Side-chain requirements of a nanobody directed at a Parabacteroides lipocalin-like protein

A binding site that mixes exposed nonpolar groups with charged ones poses a problem of compromise: a partner must cover the former without stripping water from the latter and leaving them unpaired. The site studied here, on a lipocalin-like domain-containing protein from Parabacteroides, was of this kind, and spanned helical residues, strands and a short loop. Structures and the effects of mutations were all obtained by computation, and none was measured experimentally.

Target sequence: MIKKNILGLLFLLSTLCLFNSCEDDPYYDDRYDLTSALCSGTWSETYTTNNGEDCYHVLSFYPDWTGSDYYEFYRGNILVRRTEEAFRWHWDDDNYYYPNSIYMDFPDGTYSYFEDIQIRGFQLRGILDEIDVILTME

Starting nanobody sequence: QVQLQESGGGLVQAGGSLRLSCAGSGRDADFYAMAWFRQAPGKEREFVSSIDLDDDSTVYRDSVKGRFTIARDNAANAVYLQMNSLKPEDTAVYYCAAAGASDNAHYWGQGTQVTVSS

Predicted complex (target, then binder):
């Protein structure tokens, strides 16, 4: 999975000044239920990388607008790498094409875009950095 | 208020079968999906199976495919989990969960113990 660089950041700076809390956007944030569902569990997927490693990936979104991006990588049955990074997130209300999109800020100054977010039942779907994903609630 | 009630847990020998049931009640009990999760002592909770109540599509954890079957009951907001060929590693507290049709909120039962002895 290729993460995008920060090349679009100049336009997004005005968006960052408009951070909404989960508590109150009474007129035009009709996504209270989606936010609540997103924060209600942890979301996992498994896949095999192009290098032949099996990956276990867990995303967590918290009501205080922080989150956790957790990975384990296996070659065969042997854990070869584990990472966990905290991030901050917010709804990207300037994304006209995908109105349910999240901007995720990482401590190293990189970011991820999670677009077209849908939760149905116990699965979270969307486009994470241009890759279609399906994650399952744990 | 919404409530989920599990039943059917117990002690069974390896290779045996159990059937768990879950029913939802309350004035807001209008679910579009139901699921089973489990948590073994000292482990994180994990997904077992789900069913979409609109089209009956199902999802299973790989380790239970072919052994477990989730299906809805004819009664509204009710499902069962048929567990066959049980193994000691299936020992856990099993939780029923549901997704609300109007608010997409998740509801959880109190859990029922399943113990599989060698």
């Amino acid at each position: 999975m290729i993460k995008k660089n920060i090349l679009g950041l100049l336009f997004l700076l005005s968006t960052l000044c408009l951070f909404n809390s989960c508590e109150d956007d009474p007129y035009y944030d009709d996504r209270y239920d989606l936010t609540s569902a997103l924060c209600s569990g942890t979301w996992s997927e498994t896949y095999t990388t192009n290098n032949g490693e099996d990956c276990y990936h867990v995303l967590s979104f918290y009501p205080d607008w922080t989150g956790s991006d957790y990975y384990e990588f296996y070659r065969g049955n042997i854990l070869v790498r584990r990472t966990e990074e905290a991030f901050r997130w917010h709804w990207d209300d300037d994304n006209y094409y995908y109105p349910n999109s999240i901007y995720m800020d990482f401590p190293d100054g990189t970011y991820s875009y999670f677009e077209d977010i849908q939760i149905r039942g116990f699965q979270l779907r969307g486009i994470l950095d241009e890759i279609d994903v399906i994650l399952t609630m744990e | 208020q919404v409530q989920l009630q599990e039943s059917g847990g117990g002690l069974v020998q390896a290779g045996g079968s159990l059937r768990l049931s879950c029913a939802g009640s309350g004035r807001d009990a209008d679910f579009y999906a139901m699921a089973w999760f489990r948590q073994a002592p000292g482990k994180e909770r994990e997904f077992v199976s789900s069913i979409d109540l609109d089209d009956d599509s199902t999802v299973y954890r790989d380790s239970v495919k072919g052994r477990f079957t989730i299906a809805r009951d004819n009664a509204a907001n009710a499902v069962y989990l048929q567990m066959n060929s049980l193994k000691p590693e299936d020992t856990a507290v099993y939780y029923c969960a549901a997704a609300g049709a109007s608010d997409n909120a998740h509801y959880w039962g109190q859990g029922t113990q399943v113990t599989v002895s060698s």

Residues are numbered sequentially along each chain, without an antibody numbering scheme. In the starting model, the nanobody's Ala33, Ala35, Phe37, Ala97 and His106 surrounded target Phe122, while its Asp52 and Asp54 formed salt bridges with target Arg120. All mutations were made in the nanobody, and each variant was built on and compared with the baseline, the best design up to that point.

1. With S102A and N104R in CDR3, engagement of the target was predicted to be roughly preserved. Position 102 only grazed target Asp33 before and after. Asn104 had brushed target Ala37 and Ile119, whereas arginine packed against Leu34 and Ala37 and formed a salt bridge with Asp30. The cost of desolvating and ordering a long charged side chain may have offset these gains. The baseline was retained.

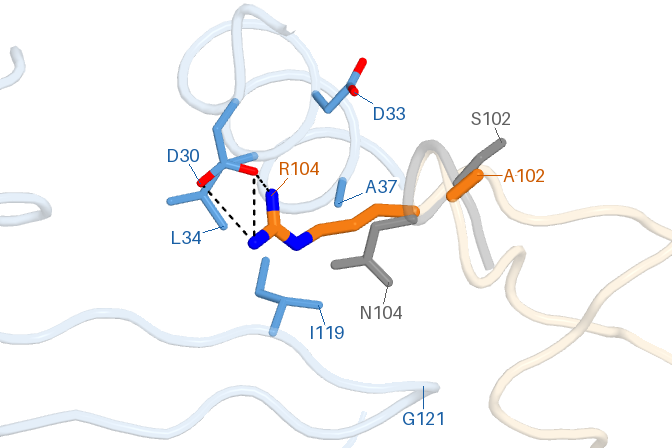
N104R and S102A near target Asp30, Asp33, Leu34 and Ala37, with old side chains in gray, new ones in orange and target residues in blue. In every panel, a dashed line is a polar contact in that particular model; the text goes by what most predictions agree on, which may be fewer bonds.

2. The modelled interaction of the S50K variant, altered in CDR2, lost a great deal of strength against the baseline. Ser50 had lain at the edge of target Phe122, and with lysine no reliable complex was obtained. A long, charged side chain probably could not be accommodated beside the aromatic ring.

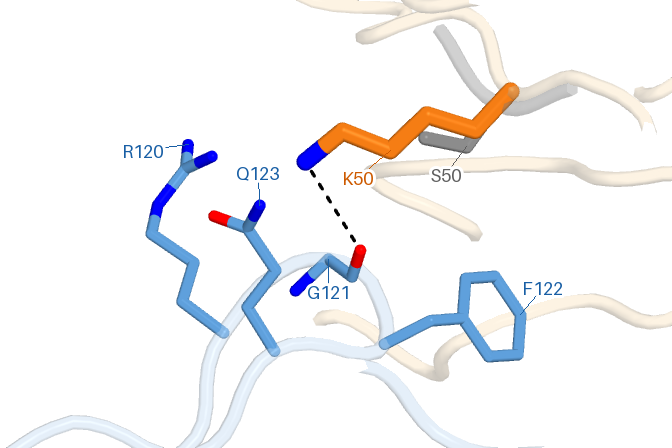
S50K with target Arg120, Gly121, Phe122 and Gln123.

3. Predicted affinity following S50R in CDR2 and D103H in CDR3 was far lower. The original residues had made only marginal contact, with target Phe122 and Asp33 respectively, yet the variant could not be placed with confidence. Arginine may have met the same difficulty as lysine, although D103H could also have contributed.

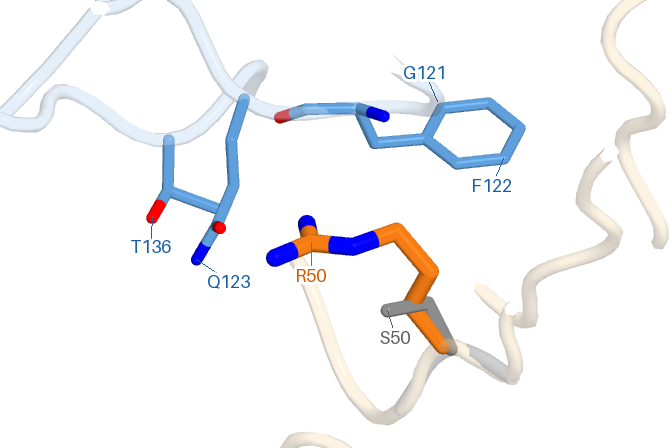
S50R laid onto the earlier pose, near target Phe122, Gln123 and Thr136.

4. When CDR1 took on A33R, the expected engagement was severely impaired. Alanine had packed against target Phe122. Arginine reached both Gly121 and Phe122, but the nanobody shifted, and its Asp52 and Asp54 lost their salt bridges to target Arg120. The added bulk apparently displaced the binder from its original seat.

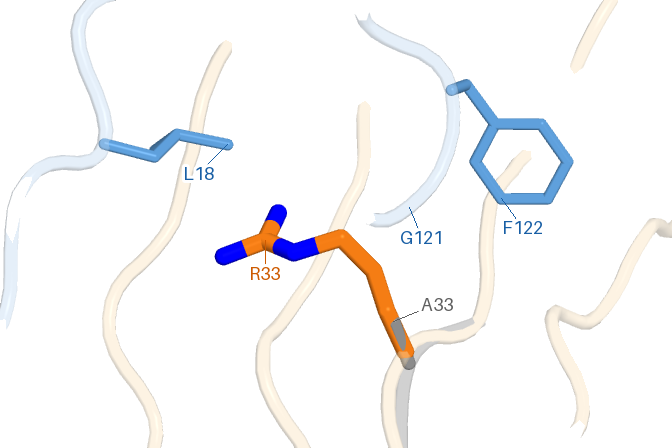
A33R near target Gly121 and Phe122, with the old binder laid onto the new pose.

5. The variant carrying Y32R in CDR1 and D52A in CDR2 made a weaker computed interaction than the baseline. Tyr32 had packed on target Arg120 and Gly121 and hydrogen-bonded to the Gly121 backbone. Arginine kept the packing, lost the bond and brought positive charge close to Arg120, while Ala52 gave up its salt bridge to that residue. Both mutations plausibly made the surroundings less hospitable to the target's cation.

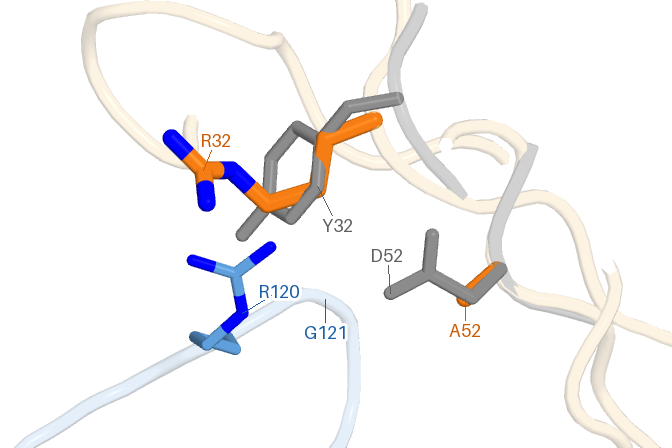
Y32R and D52A near target Arg120 and Gly121, with the old binder laid onto the new pose.

6. Predicted affinity after A97R in CDR3 was essentially unchanged. Arginine packed on target Phe122 as alanine had, but the hydrogen bonds from nanobody Arg45 and His106 to the backbones of target Glu138 and Gly121 disappeared. This position thus appeared to tolerate a long side chain, at some cost to its neighbours. The mutation was not kept.

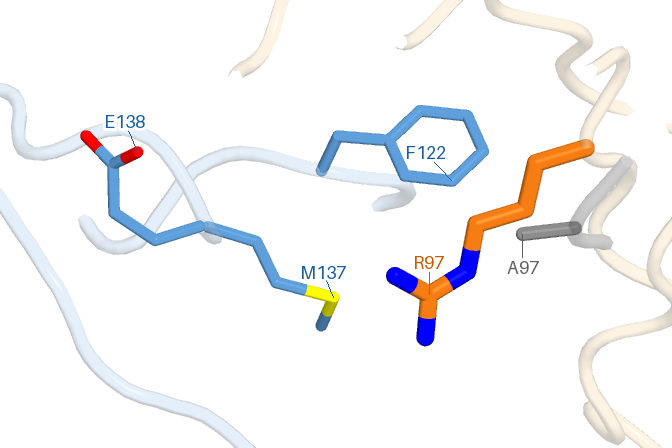
A97R with target Phe122, Met137 and Glu138.

7. Once S50K was combined with D103E, engagement was predicted to be greatly impaired. Light contacts with target Phe122 and Asp33 gave way to a model with no dependable binding arrangement. Since S50K alone had done the same, little could be learned about the conservative change at position 103.

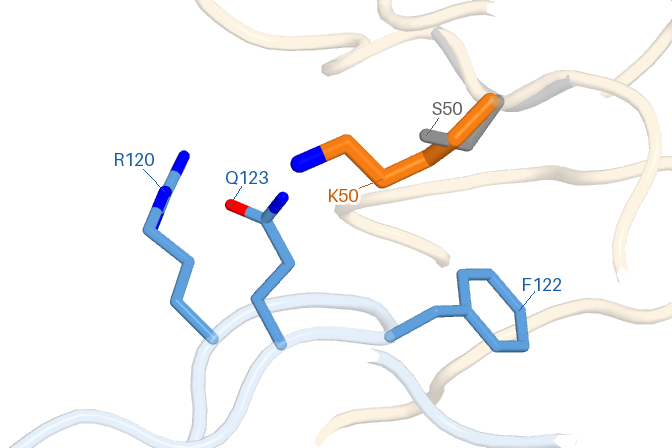
S50K laid onto the earlier pose, near target Arg120, Phe122 and Gln123.

8. The variant with D52Y in CDR2 and N104L in CDR3 gained modelled strength over the baseline. Tyr52 exchanged the salt bridge to target Arg120 for packing on that residue and hydrogen bonds to its backbone and to Gln123. Leu104 settled against target Asp33, Leu34 and Ala37, a helical surface that asparagine had hardly reached. Nanobody Tyr32 also moved its hydrogen bond from the Gly121 backbone to Arg120. Greater nonpolar burial at either position could explain the gain, and both mutations entered the baseline.

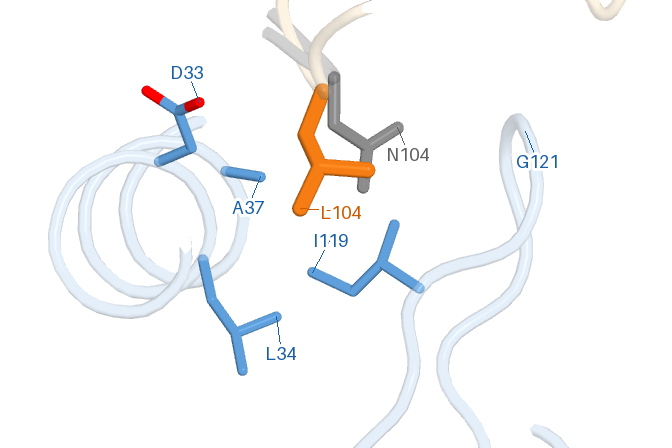
N104L with target Asp33, Leu34, Ala37 and Ile119.

9. Computed affinity following A35E in CDR1 fell sharply. Alanine had packed against target Phe122, and glutamate left no credible pose. The likely cause was a larger, charged group forced into a nonpolar space without a compensating partner.

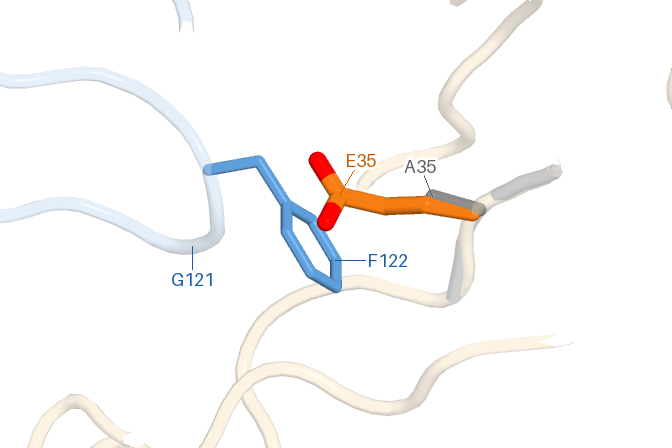
A35E laid onto the earlier pose, near target Gly121 and Phe122.

10. With H106S in CDR3, the expected engagement was badly impaired. Histidine had packed on target Phe122 and Met137 and hydrogen-bonded to the Gly121 backbone, whereas the serine variant could not be reliably positioned. Serine can also form hydrogen bonds, but presumably lacked the reach and surface area of the ring.

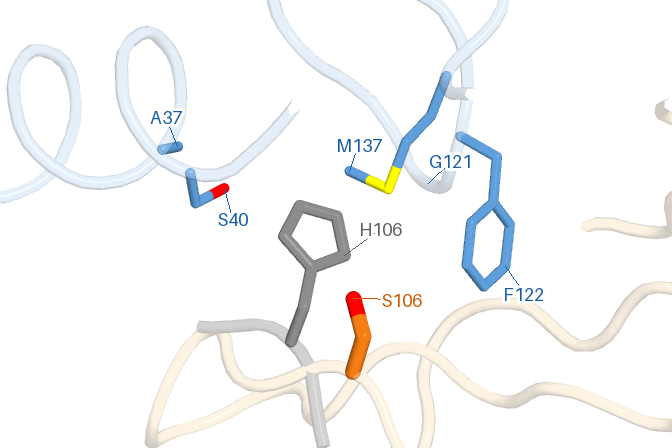
H106S with target Ala37, Ser40, Gly121, Phe122 and Met137.

11. The variant bearing A33W in CDR1 and A99S in CDR3 lost much of the baseline's predicted strength. Both alanines had packed on target Phe122, with Ala99 also meeting Gly121, and no convincing complex remained. Crowding by tryptophan would agree with the result for A33R, though the added hydroxyl at position 99 might also have been unfavourable.

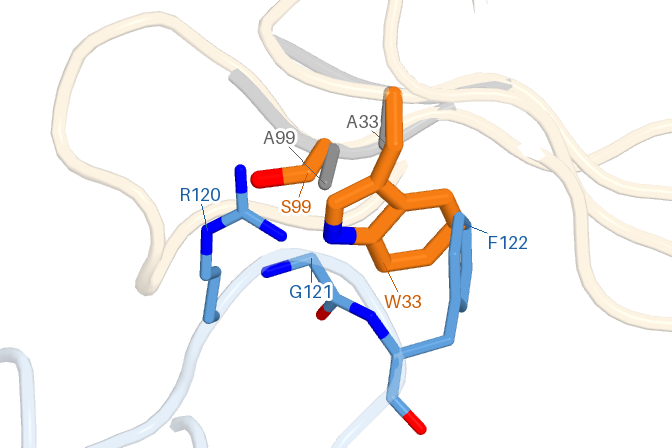
A33W and A99S laid onto the earlier pose, near target Arg120, Gly121 and Phe122.

12. Predicted affinity following M34V in CDR1 and D103R in CDR3 was much lower. Position 34 remained marginal to target Phe122, while Arg103 turned a slight contact with target Asp33 into a salt bridge. Nanobody Tyr52 traded its hydrogen bond to target Gln123 for one to the Phe122 backbone. These contacts did not explain so large a loss.

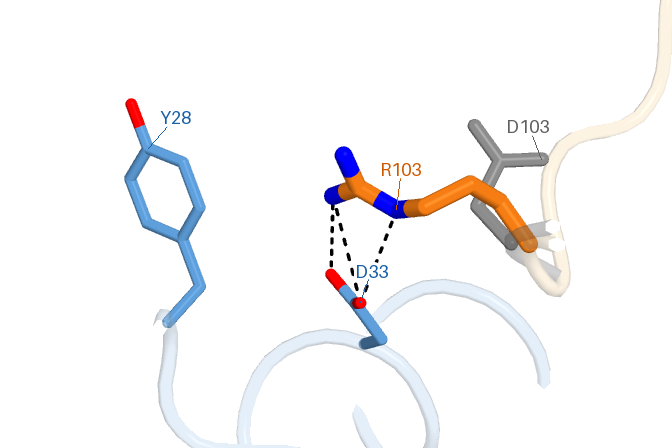
D103R with target Tyr28 and Asp33.

13. When the nanobody took on D55Y in CDR2 and A98R in CDR3, its computed engagement was impaired. Neither residue at position 55 made a stable contact, and position 98 only skimmed target Phe122 in either form. Nanobody Tyr52 again switched from target Gln123 to the Phe122 backbone. The contacts left the cause of the decline unclear.

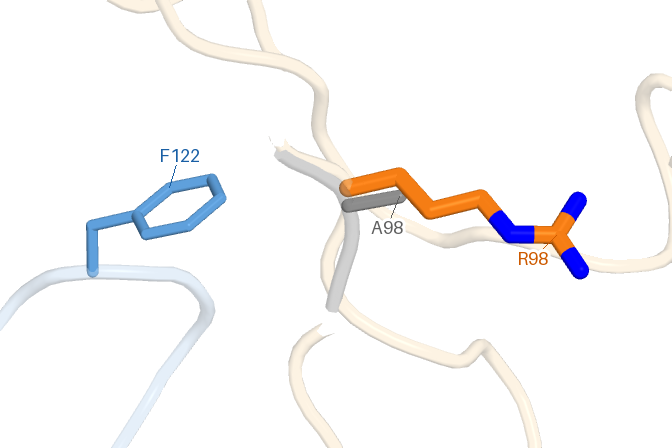
A98R with target Phe122.

14. The modelled interaction of the variant with A98P and L104I, both in CDR3, was far weaker than that of the baseline. Ala98 had been peripheral to target Phe122 and Leu104 had covered target Asp33, Leu34 and Ala37, but the variant had no well-defined pose. Proline and the β-branched isoleucine both restrict the backbone, so either could have distorted the loop.

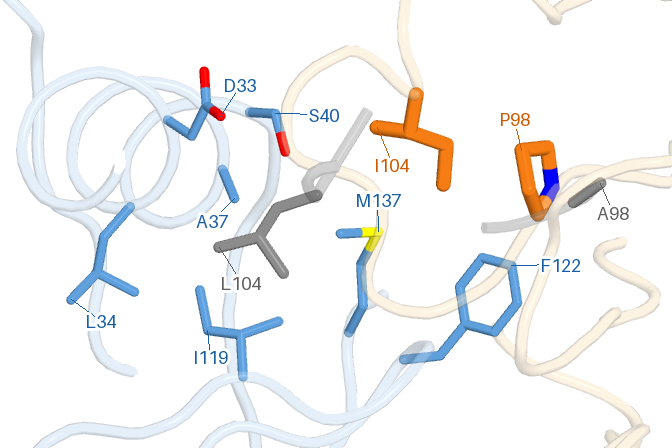
L104I and A98P laid onto the earlier pose, near target Asp33, Leu34, Ala37 and Phe122.

15. Predicted affinity following H106Y in CDR3 was higher. Tyrosine preserved histidine's packing on target Phe122 and Met137 and its hydrogen bond to the Gly121 backbone, and extended to Ala37 and Ser40 on the target helix. Together with H106S, this suggested that the position rewarded a large ring able to span loop and helix while still hydrogen-bonding. The mutation was carried forward.

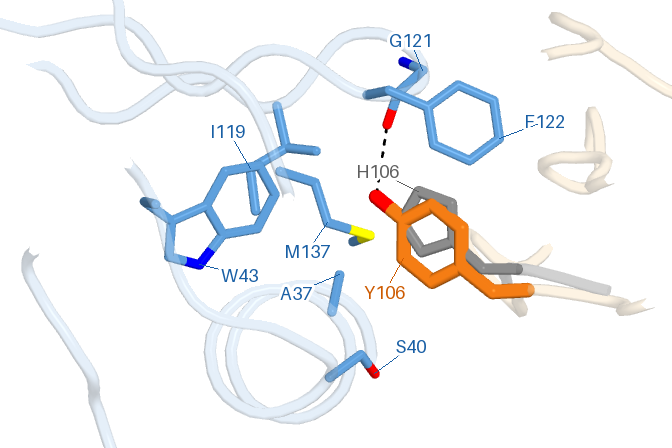
H106Y with target Ala37, Ser40, Gly121, Phe122 and Met137.

16. With Y52T and V59L in CDR2, engagement was expected to be largely preserved. Threonine lost tyrosine's contacts with target Arg120 and Gln123, and the salt bridge from nanobody Asp54 to Arg120 also went. Leu59 packed on Gln123, which valine had only grazed in the baseline. This may have compensated, but Tyr52 was evidently dispensable in this combination. The baseline stood.

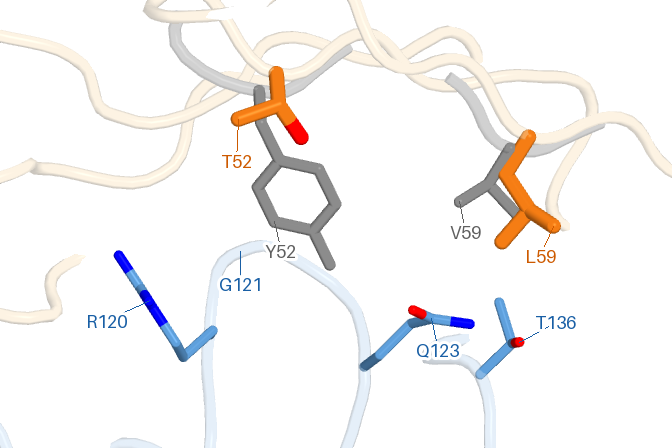
Y52T and V59L with target Arg120, Gln123 and Thr136.

17. The variant combining A33G in CDR1 with A99L in CDR3 lost considerable predicted strength. The alanines' packing around target Gly121 and Phe122 was replaced by no trustworthy pose. Glycine removed a contacting methyl group and leucine added bulk, so either a gap or a clash could have been responsible.

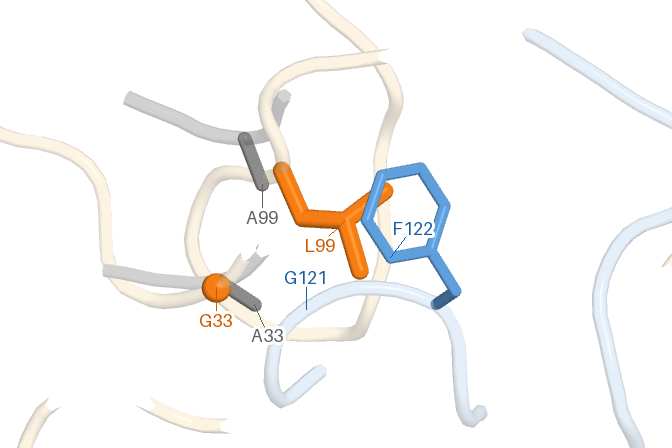
A99L and A33G laid onto the earlier pose, near target Gly121 and Phe122.

18. Computed affinity following Y32E in CDR1 and S102Y in CDR3 was higher. Tyr32 had packed on and hydrogen-bonded to target Arg120. Glutamate packed on Arg120 and Gly121 and bonded to the Gly121 backbone. Its charge may have complemented Arg120, although it formed no salt bridge. Tyr102 only brushed target Asp33, where serine had brushed Tyr28 and Asp33. The contacts pointed more to position 32, but the mutations were not separated, and both were adopted.

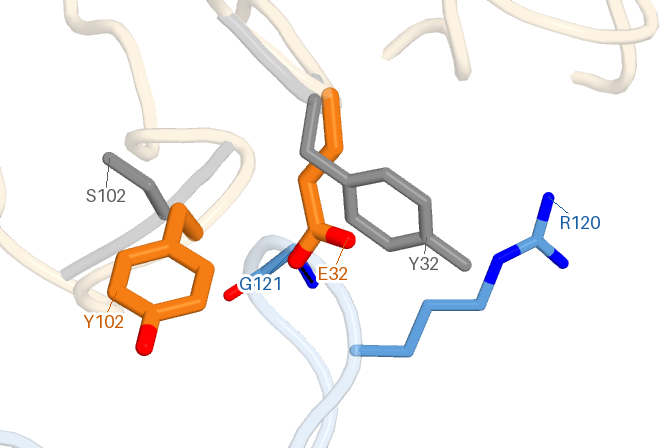
Y32E and S102Y with target Arg120 and Gly121.

The best design overall was that of variant 18, carrying Y32E, D52Y, S102Y, N104L and H106Y. It was predicted to bind far better than the starting nanobody, with a confidently modelled interface.

Final nanobody sequence: QVQLQESGGGLVQAGGSLRLSCAGSGRDADFEAMAWFRQAPGKEREFVSSIYLDDDSTVYRDSVKGRFTIARDNAANAVYLQMNSLKPEDTAVYYCAAAGAYDLAYYWGQGTQVTVSS

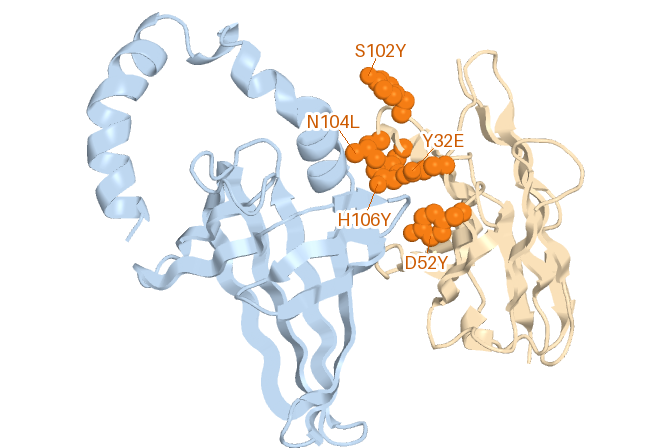
The whole final complex, with the target in pale blue, the nanobody in pale orange and side chains that differ from the start as orange spheres.

Taken together, the predictions favoured a close, mostly nonpolar enclosure of target Phe122. Alanine suited nanobody positions 33, 35 and 99, and serine suited position 50. Every substitution tried there fared much worse, though several were tested only in pairs, while position 97 tolerated arginine without benefit. The clearest single preference was for tyrosine at 106, which bridged the target's Gly121–Phe122 loop, Met137 and helix. Leucine at 104, covering target Leu34 and Ala37, was part of another gain. Framework Phe37, Arg45 and Phe47, never varied, held the target's C-terminal strand.

Around target Arg120, the models favoured acidic and hydrogen-bonding nanobody residues: Glu32 and Tyr52 packed against it in the final design, and Asp54 and Asp55 supplied salt bridges. They argued against positive charge near Arg120, bulky or charged groups at positions 33, 35 and 50, and a small residue at 106. Variants that added salt bridges to target Asp30 or Asp33 brought no predicted gain, so close fit around the loop and helix appeared a better guide than charge pairing alone.